Designing a nanobody against ribosome-binding factor A

A largely helical surface that mixes acidic, basic and hydrophobic side chains is an awkward thing to bind. A partner has to cover the nonpolar parts while compensating each charge it takes out of water, and a side chain that suits one residue may repel the next. That is the problem posed by bacterial ribosome-binding factor A.

Target sequence: MSARRAERVGEALREALAELLLREVKDPRVNSVTITSVRVTNDLGTAWVRFRCFGDNAAQERCLAGLRSAQRFLRGQLLRKLDLRRTPQLVFEIDHTLPEMERLSRALRDVTPED

Starting nanobody: QVQLQESGGGLVMTGGSLRLSCAVSGRTDSIYAIAWFRQAPGKEREFVSGMSWIIGFTYSADSVKDRFTISRDKTKNTVYLQMNSLKPEDTAVYYCAAQLGFKPISRRSAEAYDYWGQGTQVTVSS

This is the structural model for those sequences.
């Protein structure tokens, strides 16, 4: 699979996972999760799923545990429904870049008091 | 440039089944998603069922998810909507719609879709 096709598969998988988490997973640890990116290896072996949940670092760790507990269910849904040569293993990672951007956004709002 | 042509609409009794077809032509390699929407008189268009084009993942409105199934035949560039256990409330014009490229907009929102077919009428009588 070409790098461009793997990138497009990653974009589509991000949307599919977001939908499944919203509609099918009822674990309260993941009810605020945002999937920020999905990178798929060219052989479709692995999907690196970056995410962020609302809250502090402890909330991120609880969200990670929730995602890992749902991992088998999520992959099973993908296996049944995807039109892919192979369904990748899901590896969840906390996206650490968003807390720094949120801190900067808050500082800017304090100077410019708008919602 | 994508063109969509719906067919298969008609009159059916409550509890019956109907299969809609959407023939897709043009630059199909650029399609991100295809979906069915419907519009009853005096109401806004509402999402029915959709499919992520590159991976084949399907998603449906809660009101139809147990009765309607979206599918495709890649060799014919045709998308289908199998509608079972039809009810009078399913009466509407059904539209096929295509989204090119990713947009940060819900795939359940009509605003995500760039190209639309002309629609096909489905009427469910008692």
């Amino acid at each position: 699979m070409s790098a461009r096709r793997a990138e497009r598969v990653g974009e589509a998988l991000r949307e599919a996972l977001a939908e499944l988490l919203l509609r099918e997973v009822k674990d309260p640890r993941v009810n605020s999760v945002t999937i920020t990116s999905v990178r798929v290896t060219n052989d479709l072996g692995t999907a690196w799923v970056r995410f962020r949940c609302f809250g502090d670092n402890a909330a991120q760790e609880r969200c990670l545990a929730g995602l890992r507990s749902a991992q088998r269910f999520l992959r099973g849904q993908l296996l049944r429904k995807l039109d892919l040569r192979r369904t990748p293993q899901l590896v969840f990672e906390i996206d650490h870049t968003l807390p720094e951007m949120e801190r900067l956004s808050r500082a800017l709002r304090d100077v410019t008091p708008e919602d | 440039q994508v063109q969509l042509q719906e067919s298969g609409g008609g009159l059916v009794m409550t509890g019956g089944s109907l299969r809609l077809s959407c023939a897709v032509s043009g630059r199909t390699d650029s399609i991100y998603a295809i979906a069915w929407f419907r519009q009853a008189p005096g109401k806004e268009r509402e999402f029915v069922s959709g499919m992520s084009w590159i991976i084949g993942f399907t998603y449906s409105a809660d009101s139809v998810k147990d009765r309607f199934t979206i599918s495709r035949d890649k060799t014919k560039n045709t998308v289908y909507l199998q509608m079972n256990s039809l009810k009078p409330e399913d009466t509407a014009v059904y539209y096929c719609a295509a989204q090119l490229g990713f947009k940060p907009i819900s795939r359940r929102s009509a605003e995500a879709y760039d190209y639309w077919g002309q629609g096909t009428q489905v009427t469910v009588s008692s």

Nothing here is measured: the structures are predictions, and every shift in binding is a computational model's judgment of a predicted interface. Residues are numbered sequentially along each chain, without antibody numbering conventions. Each step modifies the parent, meaning the best design so far. The first parent is the starting nanobody, which the model cannot place reliably on the target.

Step 1. I54L/F102Y gives a predicted gain, and a defined complex appears. In CDR2, L54 lies against target R8, whose long aliphatic stem offers a nonpolar surface. In CDR3, Y102 rests on target E11 and hydrogen-bonds to R14, which phenylalanine, lacking the hydroxyl, cannot do. Neither change can take the credit alone, and both go forward.

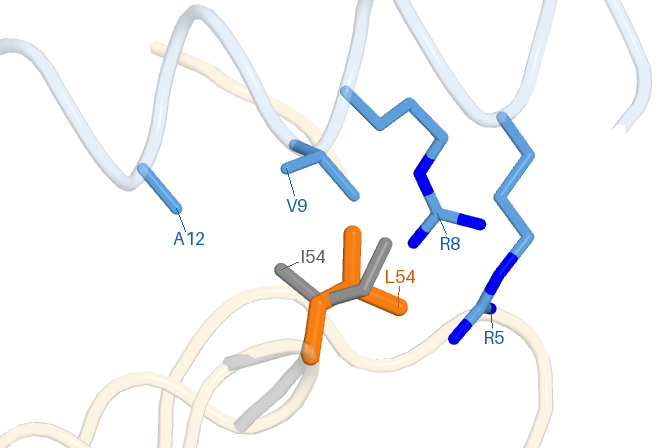
I54L near target R5, R8, V9 and A12, with the old side chain gray, the new one orange and target residues blue. Here and below, any dashes link polar atoms that lie close in one sampled model; the text goes by what most predictions agree on, which may be fewer bonds.

Step 2. With Y102H, predicted affinity is lower. Tyrosine spans target E11 and R14, whereas the histidine variant has no reliable placement. The shorter side chain may lack the reach this position needs. The parent stays.

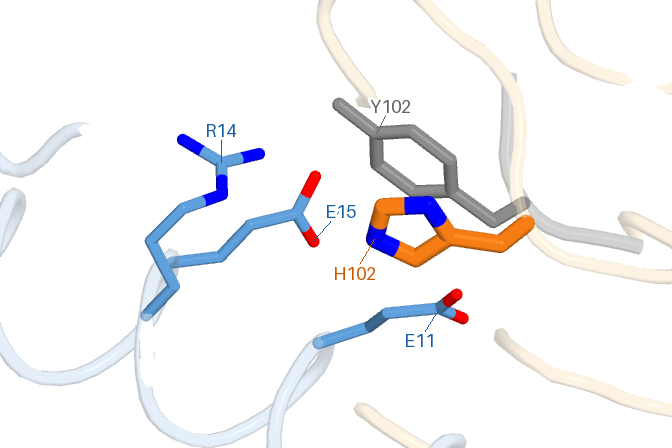
Y102H laid onto the parent's pose, with target E11, R14 and E15.

Step 3. G56L is predicted to be very harmful. The CDR2 glycine only grazes target K81 and D83, yet with leucine the model no longer settles on a complex. There may be no room for a side chain, or the loop may need a backbone conformation that glycine adopts more easily. G56 is kept.

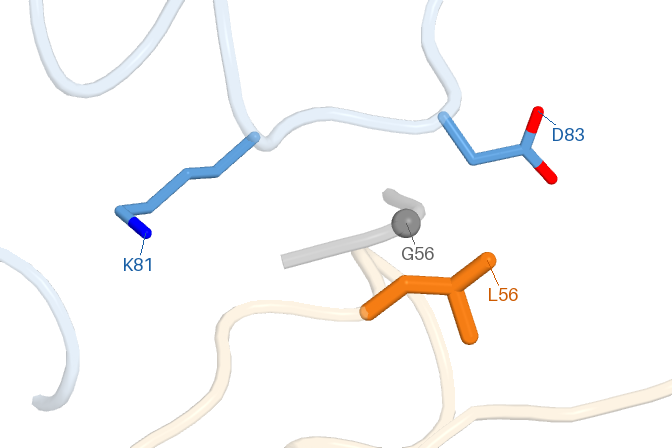
G56L beside target K81 and D83.

Step 4. Y59R/R108W makes a far poorer predicted binder. In the parent, Y59 of CDR2 brushes target E19, while R108 of CDR3 forms a salt bridge with it despite the nearby positive charge of target R23. The variant has no dependable pose. Losing that bridge is a plausible cause, but the effects cannot be separated, and both changes are dropped.

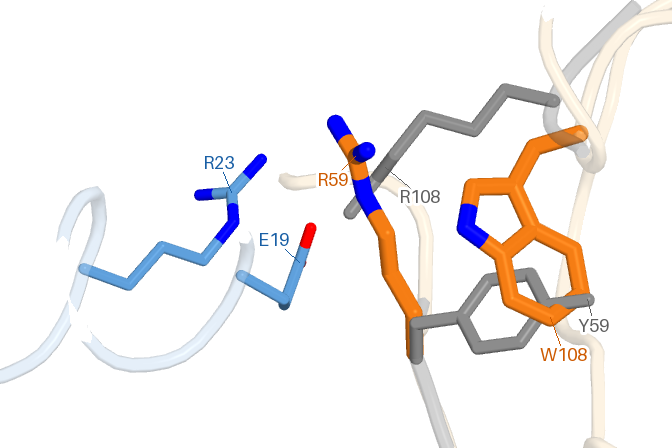
Y59R/R108W laid onto the parent's pose, with target E19 and R23.

Step 5. I31V/I55V brings a large predicted loss and leaves the binding mode unresolved. I31, in CDR1, hydrogen-bonds to target R8 through its backbone, which valine could also do. I55, in CDR2, nestles among target A12, L13, L82 and L84 and makes a backbone-to-backbone hydrogen bond with D83. Underfilling that hydrophobic patch seems the likelier problem, though it is not tested alone. Both isoleucines remain.

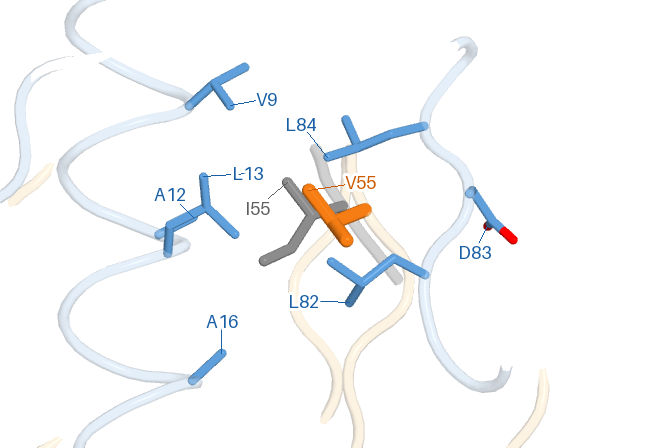
I55V laid onto the parent's pose, among target V9, A12, L13, A16, L82, D83 and L84.

Step 6. F57L is far inferior by the score. The CDR2 phenylalanine lies across target A16, E19, L20, K81 and L82, and with leucine no convincing pose is found. Hydrophobicity alone appears insufficient: this broad patch probably suits an aromatic face. The change is discarded.

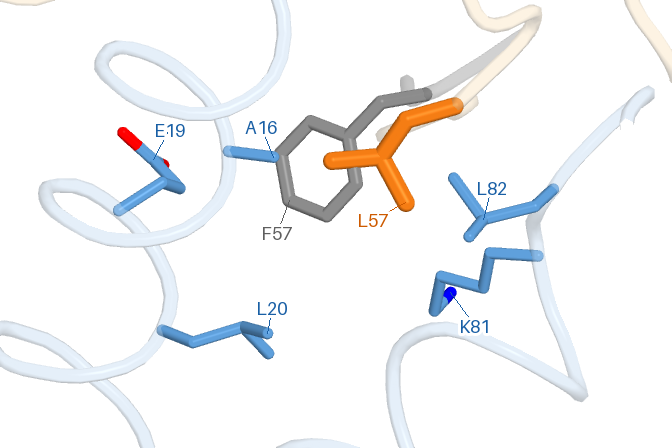
F57L with target A16, E19, L20, K81 and L82.

Step 7. G101E is predicted to be helpful. The CDR3 glycine has no persistent contact, while glutamate reaches target R4 and forms a salt bridge. Nearby, binder Y32 gains a hydrogen bond to the backbone of target A12, and the backbone bond from binder D29 to target R8 disappears as one from binder L100 appears. The benefit may combine charge pairing with a resettling of the loops. This becomes the parent.

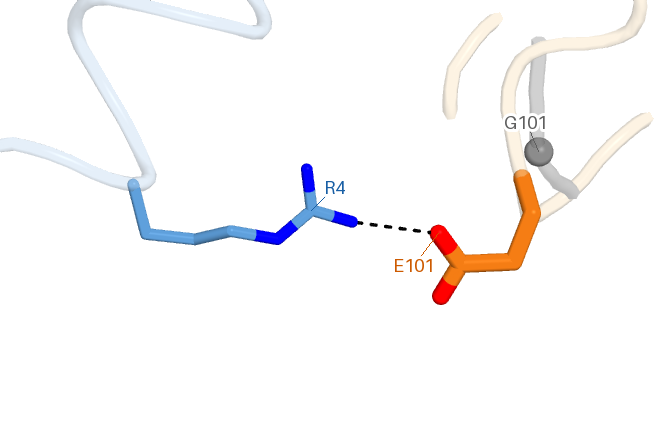
G101E beside target R4.

Step 8. For F57W, predicted affinity is much lower. The phenylalanine's packing from target A16 and L20 across to L82 gives way to an uncertain pose. The larger ring may be hard to seat in this particular parent, but the contacts do not establish why. The parent is unchanged.

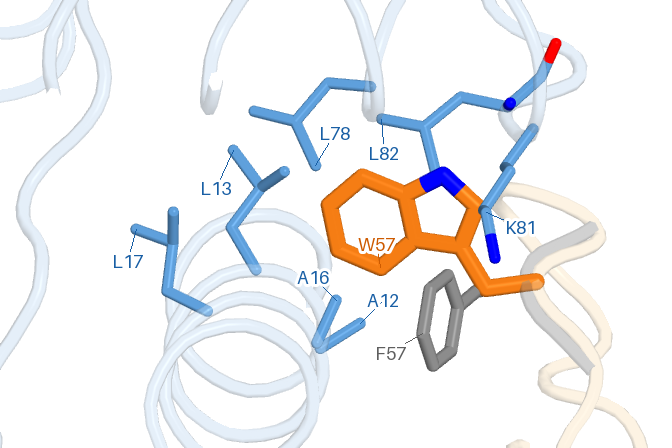
F57W laid onto the parent's pose, with target A12, L13, A16, L17, L78, K81 and L82.

Step 9. Y102R yields a better predicted binder. Arginine still lies against target E11 and now forms a salt bridge with it, while binder Y32 gains packing on target E15. The tyrosine's hydrogen bond to target R14 is replaced by a close approach of like charges, a cost that the new pairing apparently outweighs. R102 is carried forward.

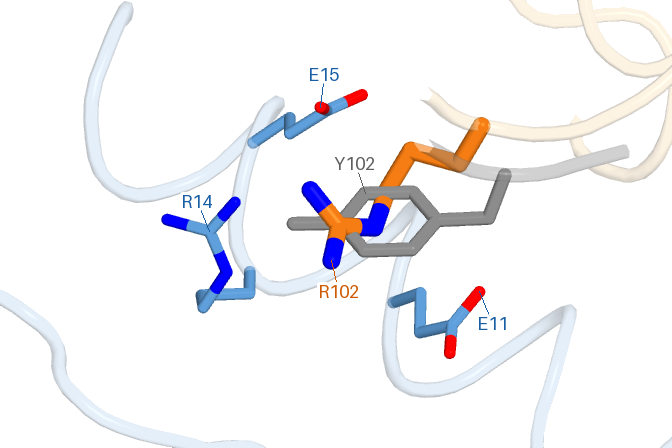
Y102R with target E11, R14 and E15.

Step 10. I31L/L100F is predicted to be harmful. L31 makes a backbone hydrogen bond to target R8, which I31 only skims, but F100 loses the leucine's backbone bond to that residue and finds no lasting contact. Binder Y32 also loses its bond to the backbone of target E11 and its packing on E15. The bulkier ring may disturb the neighboring loops, though the pair leaves that uncertain. Neither change is kept.

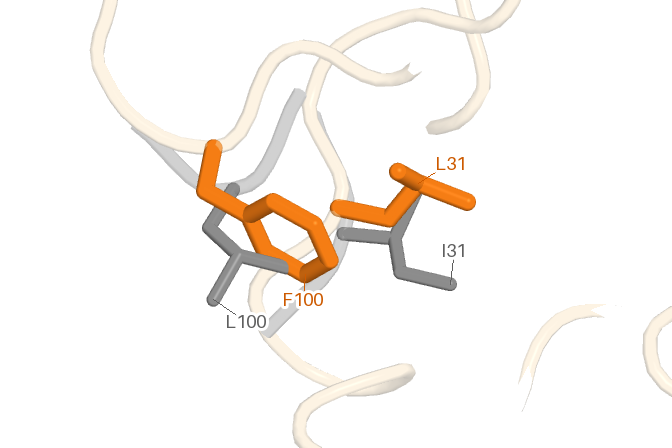
I31L/L100F, with no target residue close enough to be drawn.

Step 11. S30D/F57W is superior by the score. In CDR1, D30 preserves the serine's backbone hydrogen bond to target R8 and puts negative charge near a basic stretch. W57 covers the same target residues as phenylalanine and adds a hydrogen bond to E19, for which its indole NH is suited. Binder G56 gains a backbone bond to target D83. Tryptophan fared badly in step 8, so its effect seems to depend on context, which now includes both D30 and R102. The two changes enter the parent together.

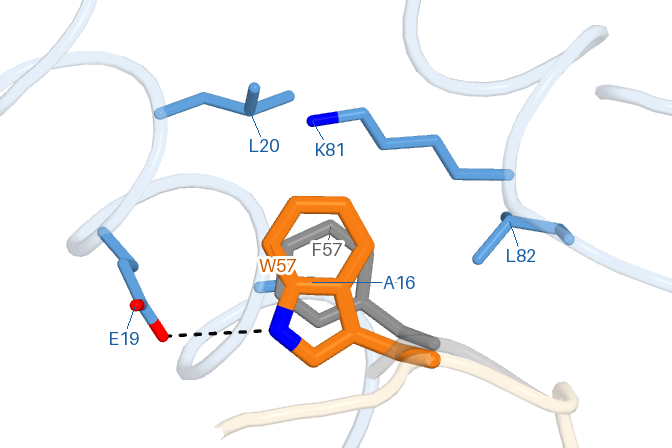
F57W with target A16, E19, L20, K81 and L82.

Step 12. The reversion R102Y produces a predicted loss. Tyrosine keeps the packing on target E11 and recovers the hydrogen bond to R14, but gives up the salt bridge to E11. A distant bridge between framework D62 and target R23 goes too. As in step 9, charge pairing seems the better use of this position, and arginine stays.

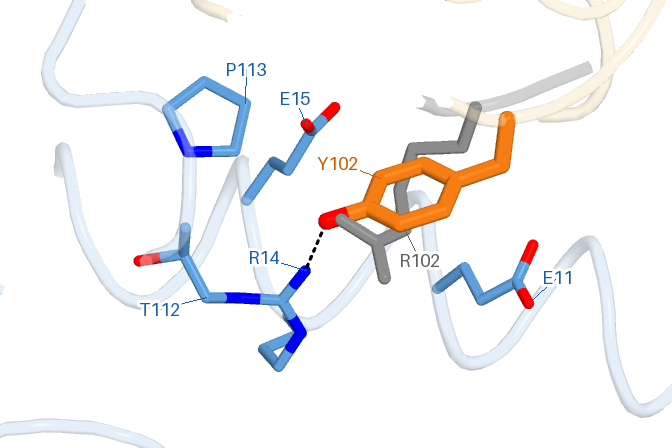
R102Y, with the old binder laid onto the new pose, near target E11, R14, E15, T112 and P113.

Step 13. I31L/R102Y is a poorer predicted binder. Either residue at binder position 31 only grazes target R8. Y102 rests on target E11 with neither a salt bridge nor a bond to R14, and binder Y32 loses its packing on E11 and its hydrogen bond to E15. Given step 12, the tyrosine is the likely liability. The parent stands.

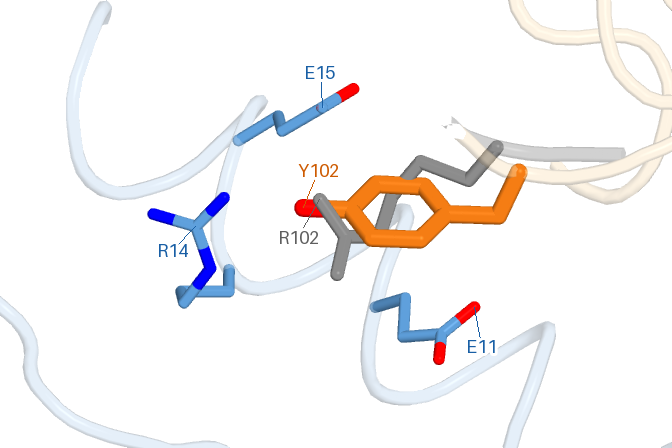
R102Y beside target E11, R14 and E15.

Step 14. I31L alone is predicted to be harmless, with no clear benefit. Leucine, like isoleucine, makes only glancing contact with target R8, so the branching of this side chain seems to matter little. That points to the accompanying changes as the trouble in steps 10 and 13. I31 is retained.

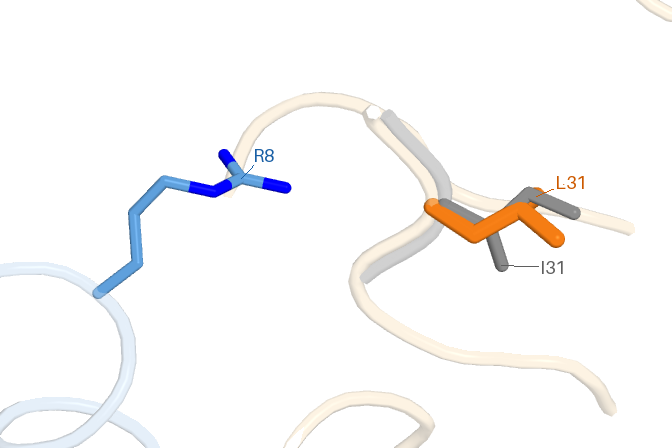
I31L near target R8.

Step 15. Under I31L/Q99R, predicted affinity is lower. L31 remains peripheral, while R99 in CDR3 forms a salt bridge with target E15, where glutamine had no stable contact. Binder R107 also gains a bridge to target E19. However, binder Y32 loses its hydrogen bond to E15, and R102 loses its bridge to target E11. Since I31L is neutral alone, the extra arginine probably unsettles an acidic patch that already has partners. The variant is set aside.

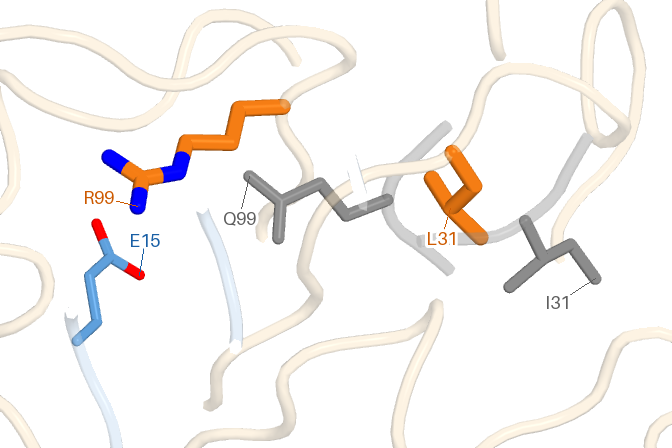
I31L/Q99R with target E15.

Step 16. R107A is inferior by the score. The CDR3 arginine both leans on target E15 and pairs with its charge, and alanine is too short and nonpolar to replace it. New packing of binder I55 on target V9 apparently does not compensate, so R107 remains.

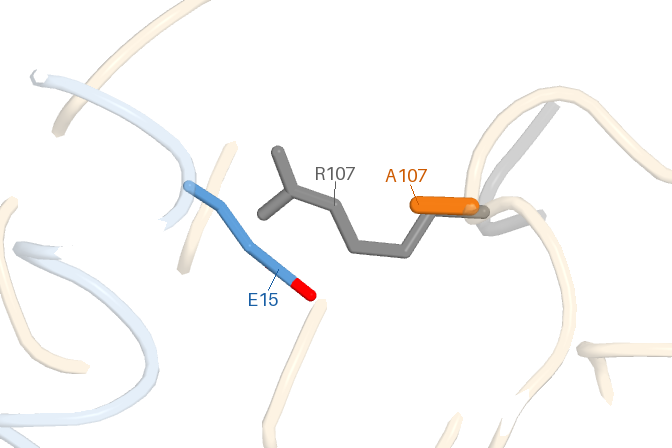
R107A beside target E15.

Step 17. R102Y/R108H results in a predicted loss. Y102 lies against target E11 and E15 and hydrogen-bonds to R14, but lacks the salt bridge to E11. H108 avoids the arginine's repulsion with target R23, yet loses the bridge to E19 and holds no contact. Because R102Y is unfavorable alone, the histidine's share is unknown. Neither is adopted.

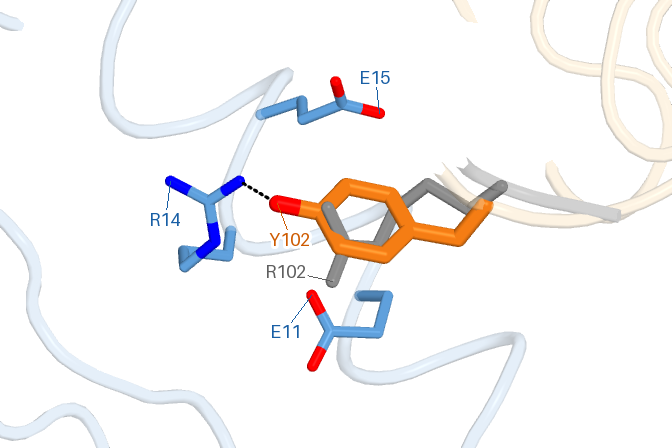
R102Y near target E11, R14 and E15.

The best design is the one from step 11, carrying S30D/I54L/F57W/G101E/F102R relative to the start. It is a far better predicted binder than the starting nanobody, although confidence in its interface is only moderate.

Final nanobody: QVQLQESGGGLVMTGGSLRLSCAVSGRTDDIYAIAWFRQAPGKEREFVSGMSWLIGWTYSADSVKDRFTISRDKTKNTVYLQMNSLKPEDTAVYYCAAQLERKPISRRSAEAYDYWGQGTQVTVSS

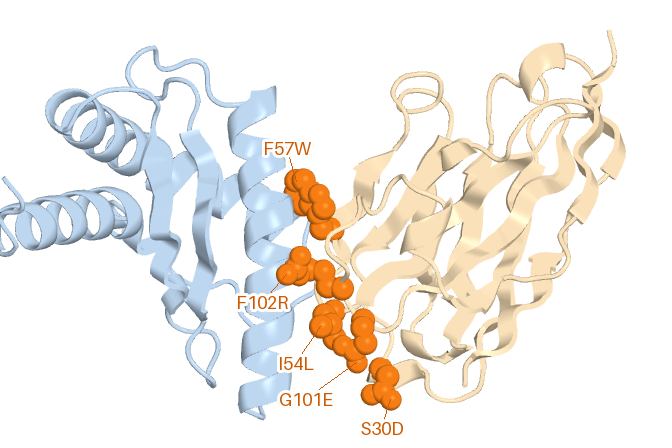
The final complex, with the target pale blue, the binder pale orange and side chains that differ from the start as orange spheres.

For this target, the predictions favor a hydrophobic CDR2 flanked by well-placed charges. Binder I55 fills the patch around target L13, L82 and L84, glycine at 56 lies close to target D83, and L54 rests on target R8. Position 57 favors an aromatic ring over target A16 and L20, with tryptophan succeeding only alongside D30 and R102.

The target's acidic row is best met by arginines: binder R102 for E11, R107 for E15 and, on less direct evidence, R108 for E19. Binder Y32 adds packing and hydrogen bonds along that helix. Toward the basic N-terminus, the backbones of binder D30 and L100 hold target R8, and glutamate is favored at 101, although its bridge to target R4 is not among the final contacts. Framework D62 and R72 pair with target R23 and D83.

The predictions disfavor leucine at binder positions 56 or 57 and loss of the arginines at 102 or 107. Paired changes also caution against shrinking I55, enlarging L100 or adding arginine at 99, where a new salt bridge comes at the expense of existing contacts.